Nanobody design against an anti-sigma factor antagonist

The target is an anti-sigma factor antagonist from Bacteroidota, possibly one domain of it: MILIETNNEKAIIIEIRGRLDTTNFSQLEQKIMGHIEAGKIDILIDCSAMDYVSSSGLRIFLIALKKITALNGQFVLCGLMDNIREIFEISGFTSIFKIYDDQQTALHTF

The starting nanobody, numbered sequentially along its chain, is: EVQLVESGGGLVQAGGSLRLSCVASGIMDEDDIMAWYRQPPGNERDWVATILADFILYADSVKGRFTVSRDNAKNTLYLQMNSLEPEDTATYYCWDNENNIWGQGTLVTVSS

In silico complex, binder last:
């Protein structure tokens, strides 16, 4: 898994490349929590190169959403691949996450 | 291979309560995503609730009336349904993400 970070004037953008799974989910958690601790509570996760997510990885998204929402920030996802979008739909996650097709569309919501 | 079997459905008066069970034939893991769905007669399946570890999510239409719980020792997922309304009439299904399987469903009929 490779994490690529961009600091945009509207949000911190974190791109996930490869697999988000039980072996690496803590890297993403630590990066998100570090931004929250620094007062950066507007975060966009770009999933366009993420081809797998485990339940442990999905739990990090839920933790981040809960913490950021409690601080009145915005936690947004974009670019979910079709197989991963299907998991989100069946799990009911599409009803609680803000999910967009790409970064440009998602950044309009900050 | 894991199978899911729902039970506890039946006929109940409006304002009543029912508890549904979903028994898995395999080991139920707290990190597994499981969900309840319902299919009203002549309609699509609608999401009801999801559990992943300590996170429980509810559809707005059932929030405050329905409660999900899990007993991993019994490999059982529960749906406690209170303050039932005729609109809750549906076949209720459980789903397991790890195996991508559905139960066969249990019918709940709420009469006015």
């Amino acid at each position: 898994m490779i994490l690529i970070e961009t600091n945009n004037e509207k949000a911190i953008i974190i791109e996930i490349r490869g697999r988000l799974d039980t072996t690496n989910f803590s890297q993403l958690e630590q990066k998100i929590m570090g931004h929250i601790e620094a007062g950066k509570i507007d975060i966009l996760i770009d999933c366009s190169a993420m081809d797998y997510v485990s339940s442990s990885g999905l739990r990090i998204f839920l933790i981040a959403l809960k913490k950021i929402t409690a601080l009145n920030g915005q936690f947004v996802l974009c670019g979910l691949m079709d197989n991963i979008r299907e998991i989100f739909e069946i799990s009911g996650f599409t009803s609680i996450f803000k999910i967009y097709d790409d970064q440009q569309t998602a950044l309009h919501t900050f | 291979e894991v199978q899911l079997v729902e039970s506890g459905g039946g006929l109940v008066q409006a304002g009543g309560s029912l508890r549904l069970s979903c028994v898995a034939s395999g080991i139920m893991d707290e990190d597994d995503i499981m969900a309840w769905y319902r299919q009203p007669p002549g309609n699509e399946r609608d999401w009801v609730a999801t559990i992943l570890a300590d996170f429980i999510l509810y559809a707005d239409s059932v929030k405050g009336r329905f409660t999900v719980s899990r007993d991993n020792a019994k490999n059982t997922l529960y749906l406690q349904m209170n303050s039932l309304e005729p609109e809750d009439t549906a076949t209720y299904y459980c789903w397991d993400n790890e195996n991508n399987i559905w139960g066969q469903g249990t019918l709940v009929t709420v009469s006015s």

Every structure and effect described here is a prediction, and none rests on a binding measurement.

Step 1. We make two swaps in the binder's CDR2, D54→E and L57→I, and the design is predicted to bind more tightly. E54 keeps the salt bridge to target R59, while I57 lies against target F93 and I96, as the leucine did. Binder L52 also reaches target L62. A longer acid or a differently branched hydrophobe may fit better, but we cannot separate the two. Both enter the baseline, our best design so far.

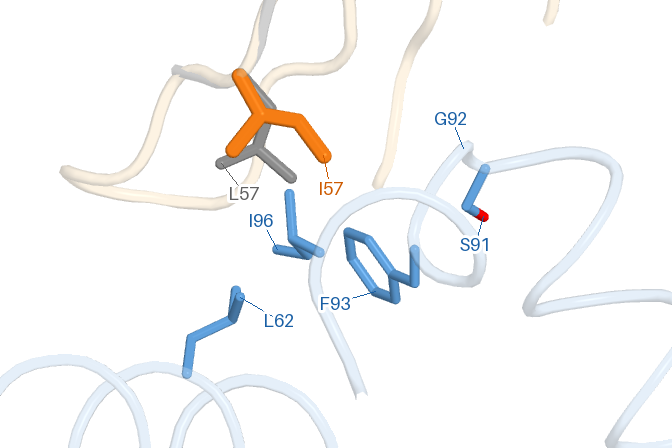
L57→I near target L62, F93 and I96, with the old side chain gray, the new one orange and target residues blue. The close-ups each come from a single predicted structure, whose polar contacts are dashed; only those that persist from model to model count as bonds in the text.

Step 2. In CDR1, D29→S is predicted to be tolerated, with essentially no change. Neither side chain makes a lasting contact with the target, which probably explains why the charge matters so little. The baseline keeps D29.

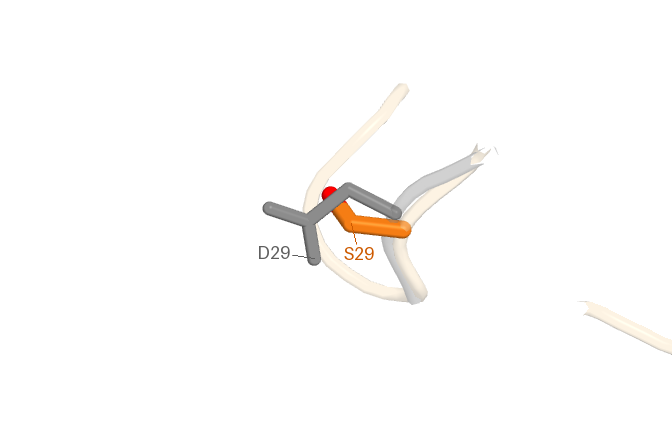
D29→S, with no target residue near enough to draw.

Step 3. Now take E54→Q with F55→M, both in CDR2. The pair is predicted to be severely damaging. Neutral glutamine gives up the salt bridge to target R59. The F55 ring spans target R59, L62, I63 and K66, whereas methionine holds only L62 and I63. Binder Y37, W47 and I57 gain contacts, but T50 loses its packing against target S91. Either swap could be costly, and we keep neither.

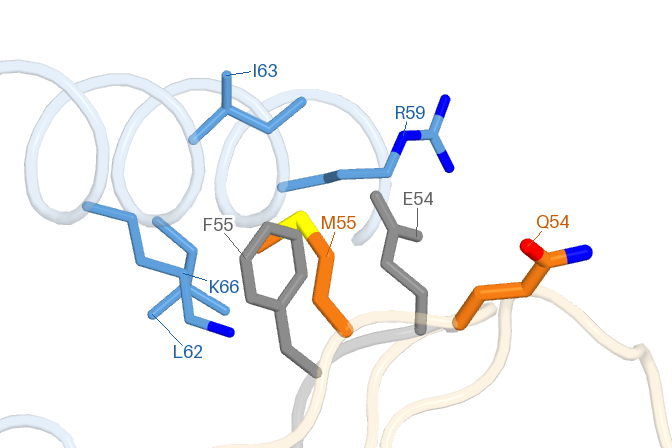
F55→M and E54→Q beside target R59, L62, I63 and K66.

Step 4. With D31→E in CDR1 and L52→R in CDR2, the design is far inferior by the score. The complex can no longer be placed reliably, so we have no new contacts to read. In the baseline, D31 hydrogen-bonds through its backbone to target S55, and L52 rests on target L58, R59 and L62. A positive charge among those leucines and beside another arginine is the likelier problem, though it is not tested alone. Both swaps are dropped.

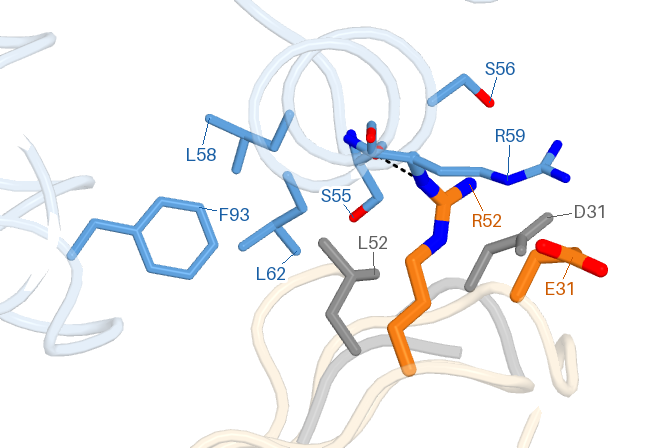
L52→R and D31→E with target S55, S56, L58, R59, L62 and F93.

Step 5. E30→D, in CDR1, leaves predicted binding about where it was. The acid gets shorter, but neither version engages the target consistently, so there seems little to gain or lose. We stay with E30.

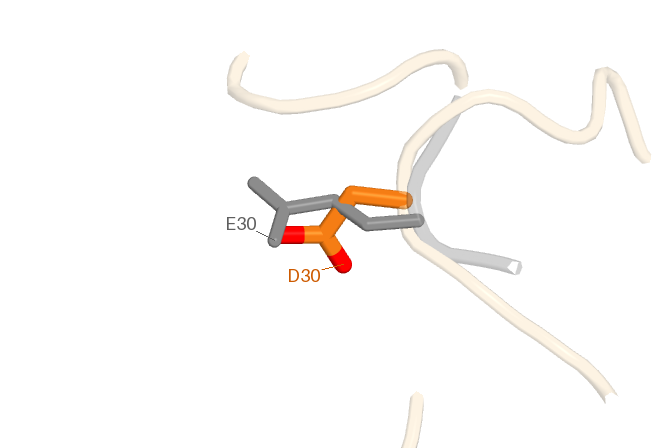
E30→D, with no part of the target close enough to show.

Step 6. The CDR2 swap T50→R is predicted to bind much more weakly. Threonine sits against target S91 and hydrogen-bonds to its backbone. Arginine bonds to the backbone of target I90 instead, and touches S91 and G92. Meanwhile, binder W47 loses those same two residues, and I57 loses target I96. The long side chain appears to crowd out its neighbours, and a new salt bridge from binder D31 to target R59 does not compensate. T50 stays.

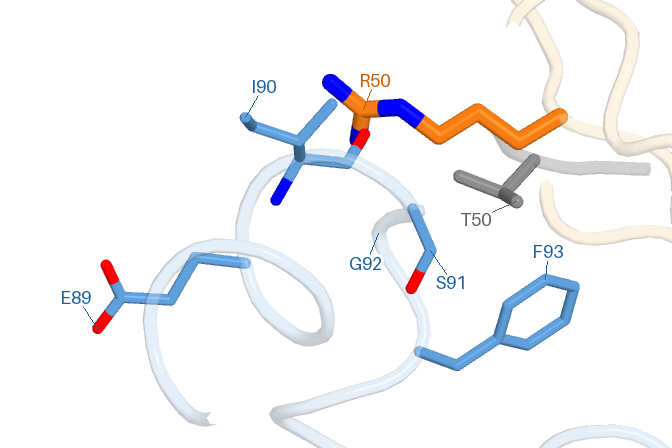
T50→R beside the target stretch from E89 to F93.

Step 7. Pairing D32→N in CDR1 with E54→D in CDR2 gives a design that is inferior by the score. N32 grazes target S55, where aspartate had no stable contact, and D54 still forms the salt bridge to target R59. The contacts do not explain the decline. Glutamate may offer the better reach, which would agree with step 1, but the asparagine could also be responsible. The baseline is unchanged.

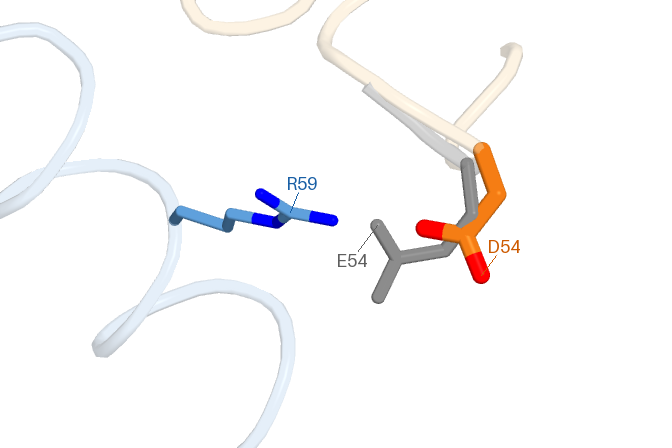
E54→D next to target R59.

Step 8. Back in CDR1, I33→L is predicted to be advantageous. Isoleucine contacts target F93. Leucine keeps that, adds target S91, and makes a backbone hydrogen bond to target S55. Elsewhere on the binder, W47 gains a hydrogen bond to the backbone of target S91, L52 meets S55, and W102 meets I90. Moving the branch one carbon outward seems to let the whole face settle more closely. This swap earns the credit alone, and L33 joins the baseline.

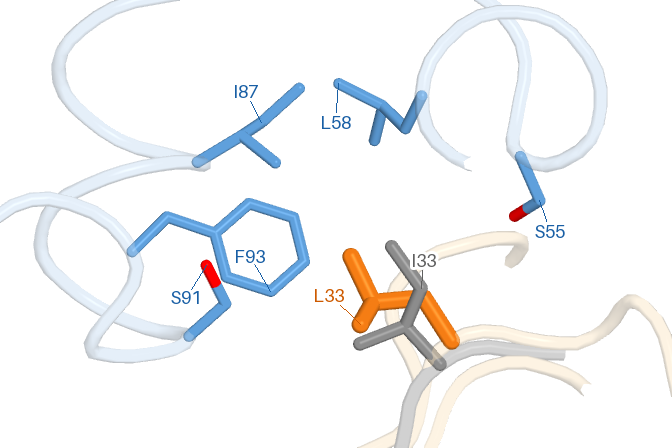
I33→L among target S55, L58, I87, S91 and F93.

Step 9. Next come F55→D in CDR2 and N97→G in CDR3, and predicted binding is weaker. D55 forms a salt bridge with target K66 and still touches L62, but loses I63. G97 retains only a faint contact with target I87. Binder D31 trades its backbone bond to target S55 for a salt bridge to R59, and L52 loses target L62, although W95 and E98 gain contacts. The new charge pairs may be poor payment for lost hydrophobic cover, and glycine may also loosen its loop. Neither swap is kept.

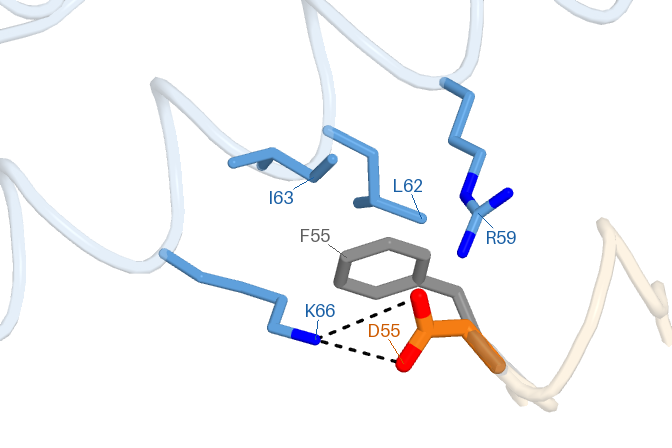
F55→D facing target R59, L62, I63 and K66.

Step 10. Together, L33→Y in CDR1 and N97→L in CDR3 are predicted to be very damaging. Tyrosine reaches target L58 and hydrogen-bonds to S91, while L97 only brushes target S55, L58 and I87. Binder E98 gains a hydrogen bond to target S55, but the backbone bonds to it from positions 31 and 33 disappear. So does the packing of binder T50 on target S91 and of W102 on I90. The ring may be too bulky here, though L97 could share the blame. We retain L33 and N97.

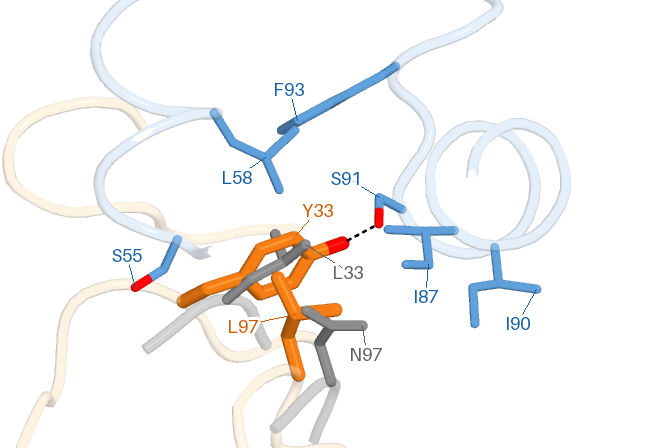
L33→Y and N97→L with target S55, L58, I87, I90, S91 and F93.

Step 11. The design carrying L52→M and I57→H, both in CDR2, is predicted to bind far more weakly. Methionine preserves most of the leucine's contacts but loses target F93. Histidine also loses F93, while keeping target I96 and adding a hydrogen bond to S95. Binder D31 gains a salt bridge to target R59. Plausibly, these polar gains cannot replace the packing that both positions gave the F93 ring. The baseline stands.

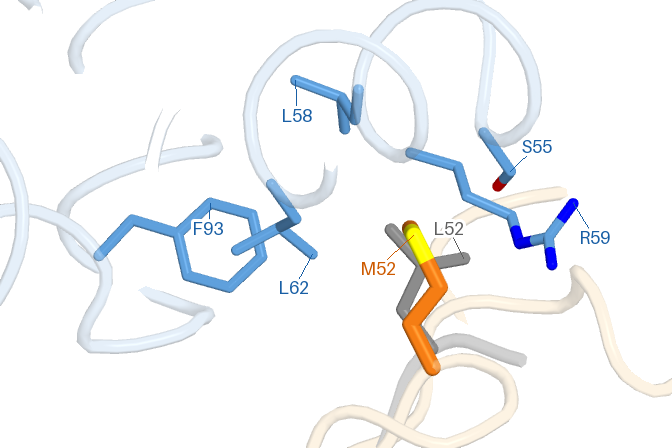
L52→M near target S55, L58, R59, L62 and F93.

Step 12. What about A53→D with F55→V, again in CDR2? By the score, this is greatly inferior. Alanine only skims target R59, whereas D53 lies against it and forms a salt bridge. But binder E54 loses its own bridge, so the arginine simply changes partners, and D31 loses its backbone bond to target S55. Valine holds target L62 but misses I63 and K66, probably because it is too short. We discard both.

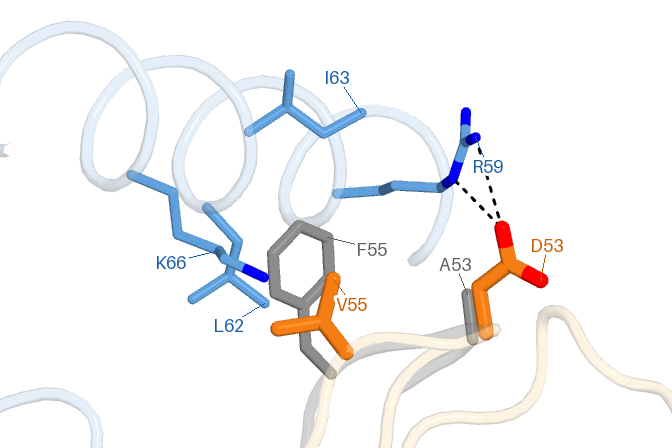
F55→V and A53→D beside target R59, L62, I63 and K66.

Step 13. Combining D32→N in CDR1 with F55→M in CDR2 is predicted to weaken binding sharply. Position 32 has the same slight contact with target S55 either way. Methionine keeps target L62 and gives up I63 and K66, this time with the E54 salt bridge intact. That points toward the missing ring, although N32 was also in the weaker design of step 7. Neither goes forward.

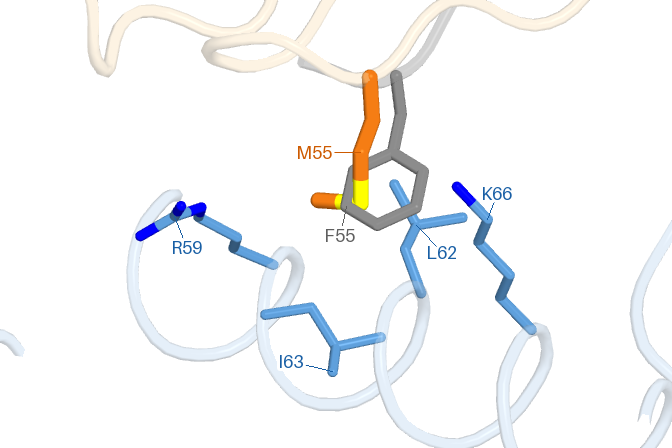
F55→M with target R59, L62, I63 and K66.

Step 14. We revisit T50→R in CDR2, now with L33 present, and it is predicted to be highly damaging. This time there is no dependable model of the complex. Threonine's close fit and hydrogen bond at target S91 apparently leave no room for arginine in either background. The baseline keeps T50.

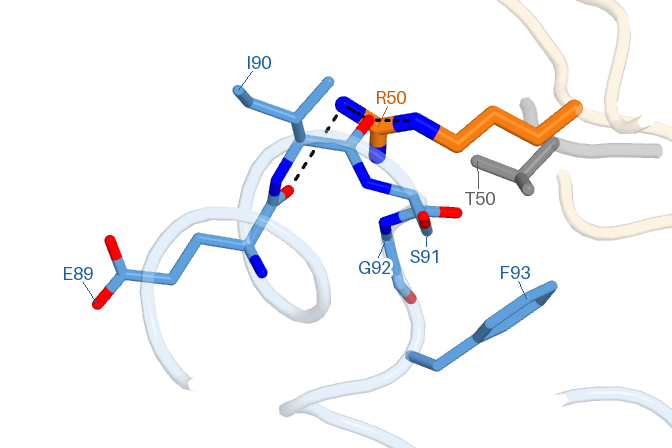
T50→R alongside target E89, I90, S91, G92 and F93.

Step 15. With D31→M in CDR1 and I56→T in CDR2, the design is superior by the score. M31 keeps the backbone hydrogen bond to target S55, and its side chain now lies along target S56 and R59. Arginine's stem is hydrocarbon, so it can suit a flexible nonpolar partner. Binder L52 lets go of target S55, and binder position 56 stays clear of the target throughout. Methionine is the more likely source of the gain, but we have not isolated it. Both swaps enter the baseline.

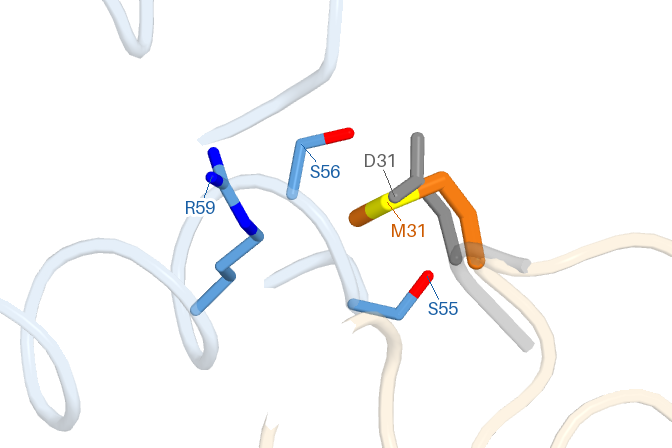
D31→M next to target S55, S56 and R59.

Step 16. The adjacent CDR2 swaps L52→V and A53→P are predicted to bind much more weakly. Valine keeps target R59 and L62 but loses L58, and proline, like alanine, makes only glancing contact with R59. Binder M31 loses its hold on target S55, S56 and R59, despite gains at L33, Y37 and W47. A shorter side chain or a more constrained loop may shift how the binder sits. We keep L52 and A53.

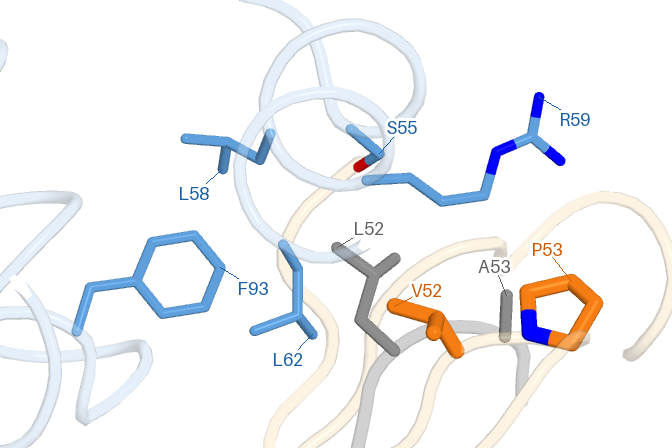
L52→V and A53→P near target S55, L58, R59, L62 and F93.

Step 17. Here we make T50→P and E54→L in CDR2, and the result is far inferior by the score. The binder's placement is too uncertain to interpret. Proline lacks the hydroxyl and backbone NH that make threonine a hydrogen-bond donor, and leucine cannot form a salt bridge. The links to target S91 and R59 are therefore both at risk, and we cannot say which matters more. The baseline does not change.

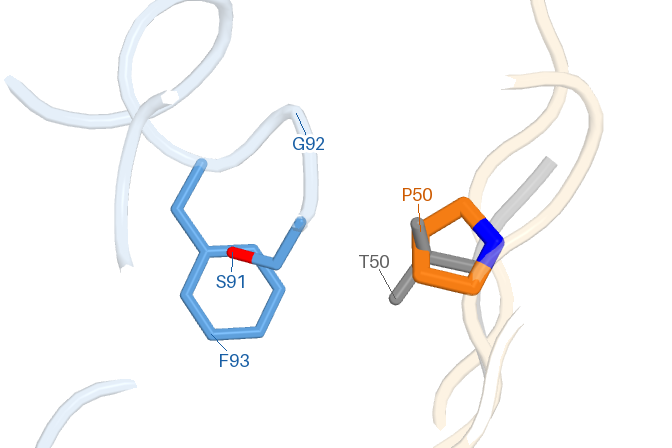
T50→P beside target S91, G92 and F93.

Step 18. On its own, F55→I in CDR2 is predicted to bind more weakly. Isoleucine contacts target L62 but leaves I63 and K66, while binder L52 regains target S55. With only one swap, we can assign the loss to this position. Hydrophobicity alone seems insufficient, and the breadth of the ring probably matters. F55 stays.

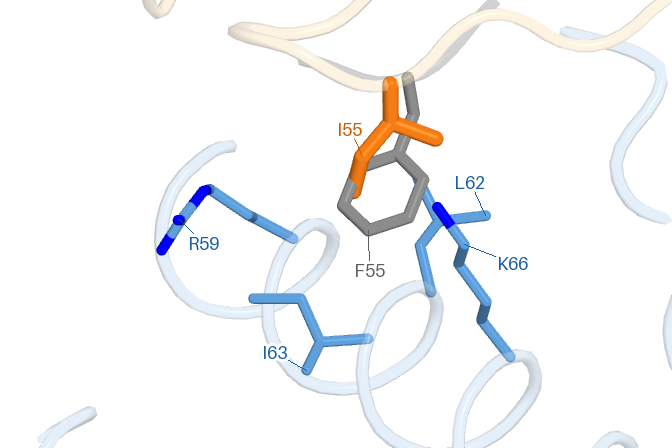
F55→I facing target R59, L62, I63 and K66.

The best design overall is the baseline from step 15, carrying D31→M, I33→L, D54→E, I56→T and L57→I. It is far superior to the start by the score, and its interface is predicted with confidence.

Its sequence is: EVQLVESGGGLVQAGGSLRLSCVASGIMDEMDLMAWYRQPPGNERDWVATILAEFTIYADSVKGRFTVSRDNAKNTLYLQMNSLEPEDTATYYCWDNENNIWGQGTLVTVSS

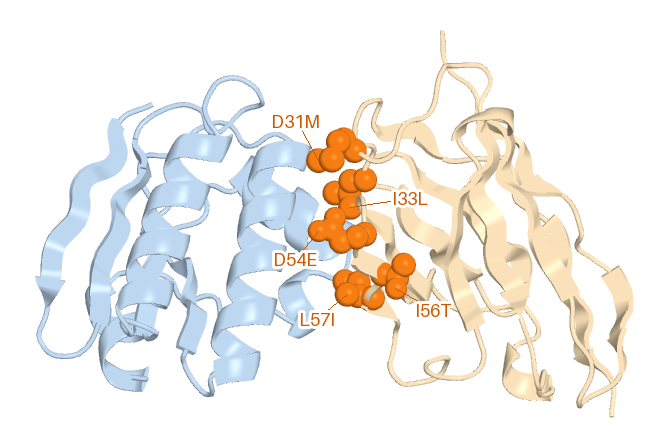
The final complex, with the target pale blue, the binder pale orange and the side chains that differ from the start as orange spheres.

So what does this target want? Along its helical surface from S55 to K66, the predictions favor broad nonpolar cover with one well-placed acid. Binder F55 spans target L62, I63 and K66, and every design that replaces it fares worse. Binder L52 covers target L58, R59 and L62. Target R59 takes a salt bridge from binder E54 and packing from M31, whose backbone also bonds to target S55.

Around target I90 to I96, the predictions favor a close fit. Binder L33 and I57 supply medium-sized aliphatic side chains for target F93, with I57 also covering I96. The small, polar T50 bonds to the backbone of target S91. The binder's aromatic Y37, W47, W95 and W102 cover target I90, S91 and G92, with Y37 and W47 also bonding to the target's backbone, although none of these four is varied here. Binder positions 29 and 30 seem indifferent to the swaps tried.

The clearest things to avoid, according to the predictions, are arginine at binder position 50 and losing the ring at 55. Paired swaps also caution against changing L52, removing the acid at 54, or putting tyrosine at 33 or histidine at 57. Above all, the predictions favor keeping the packing intact over adding a salt bridge or hydrogen bond at its expense.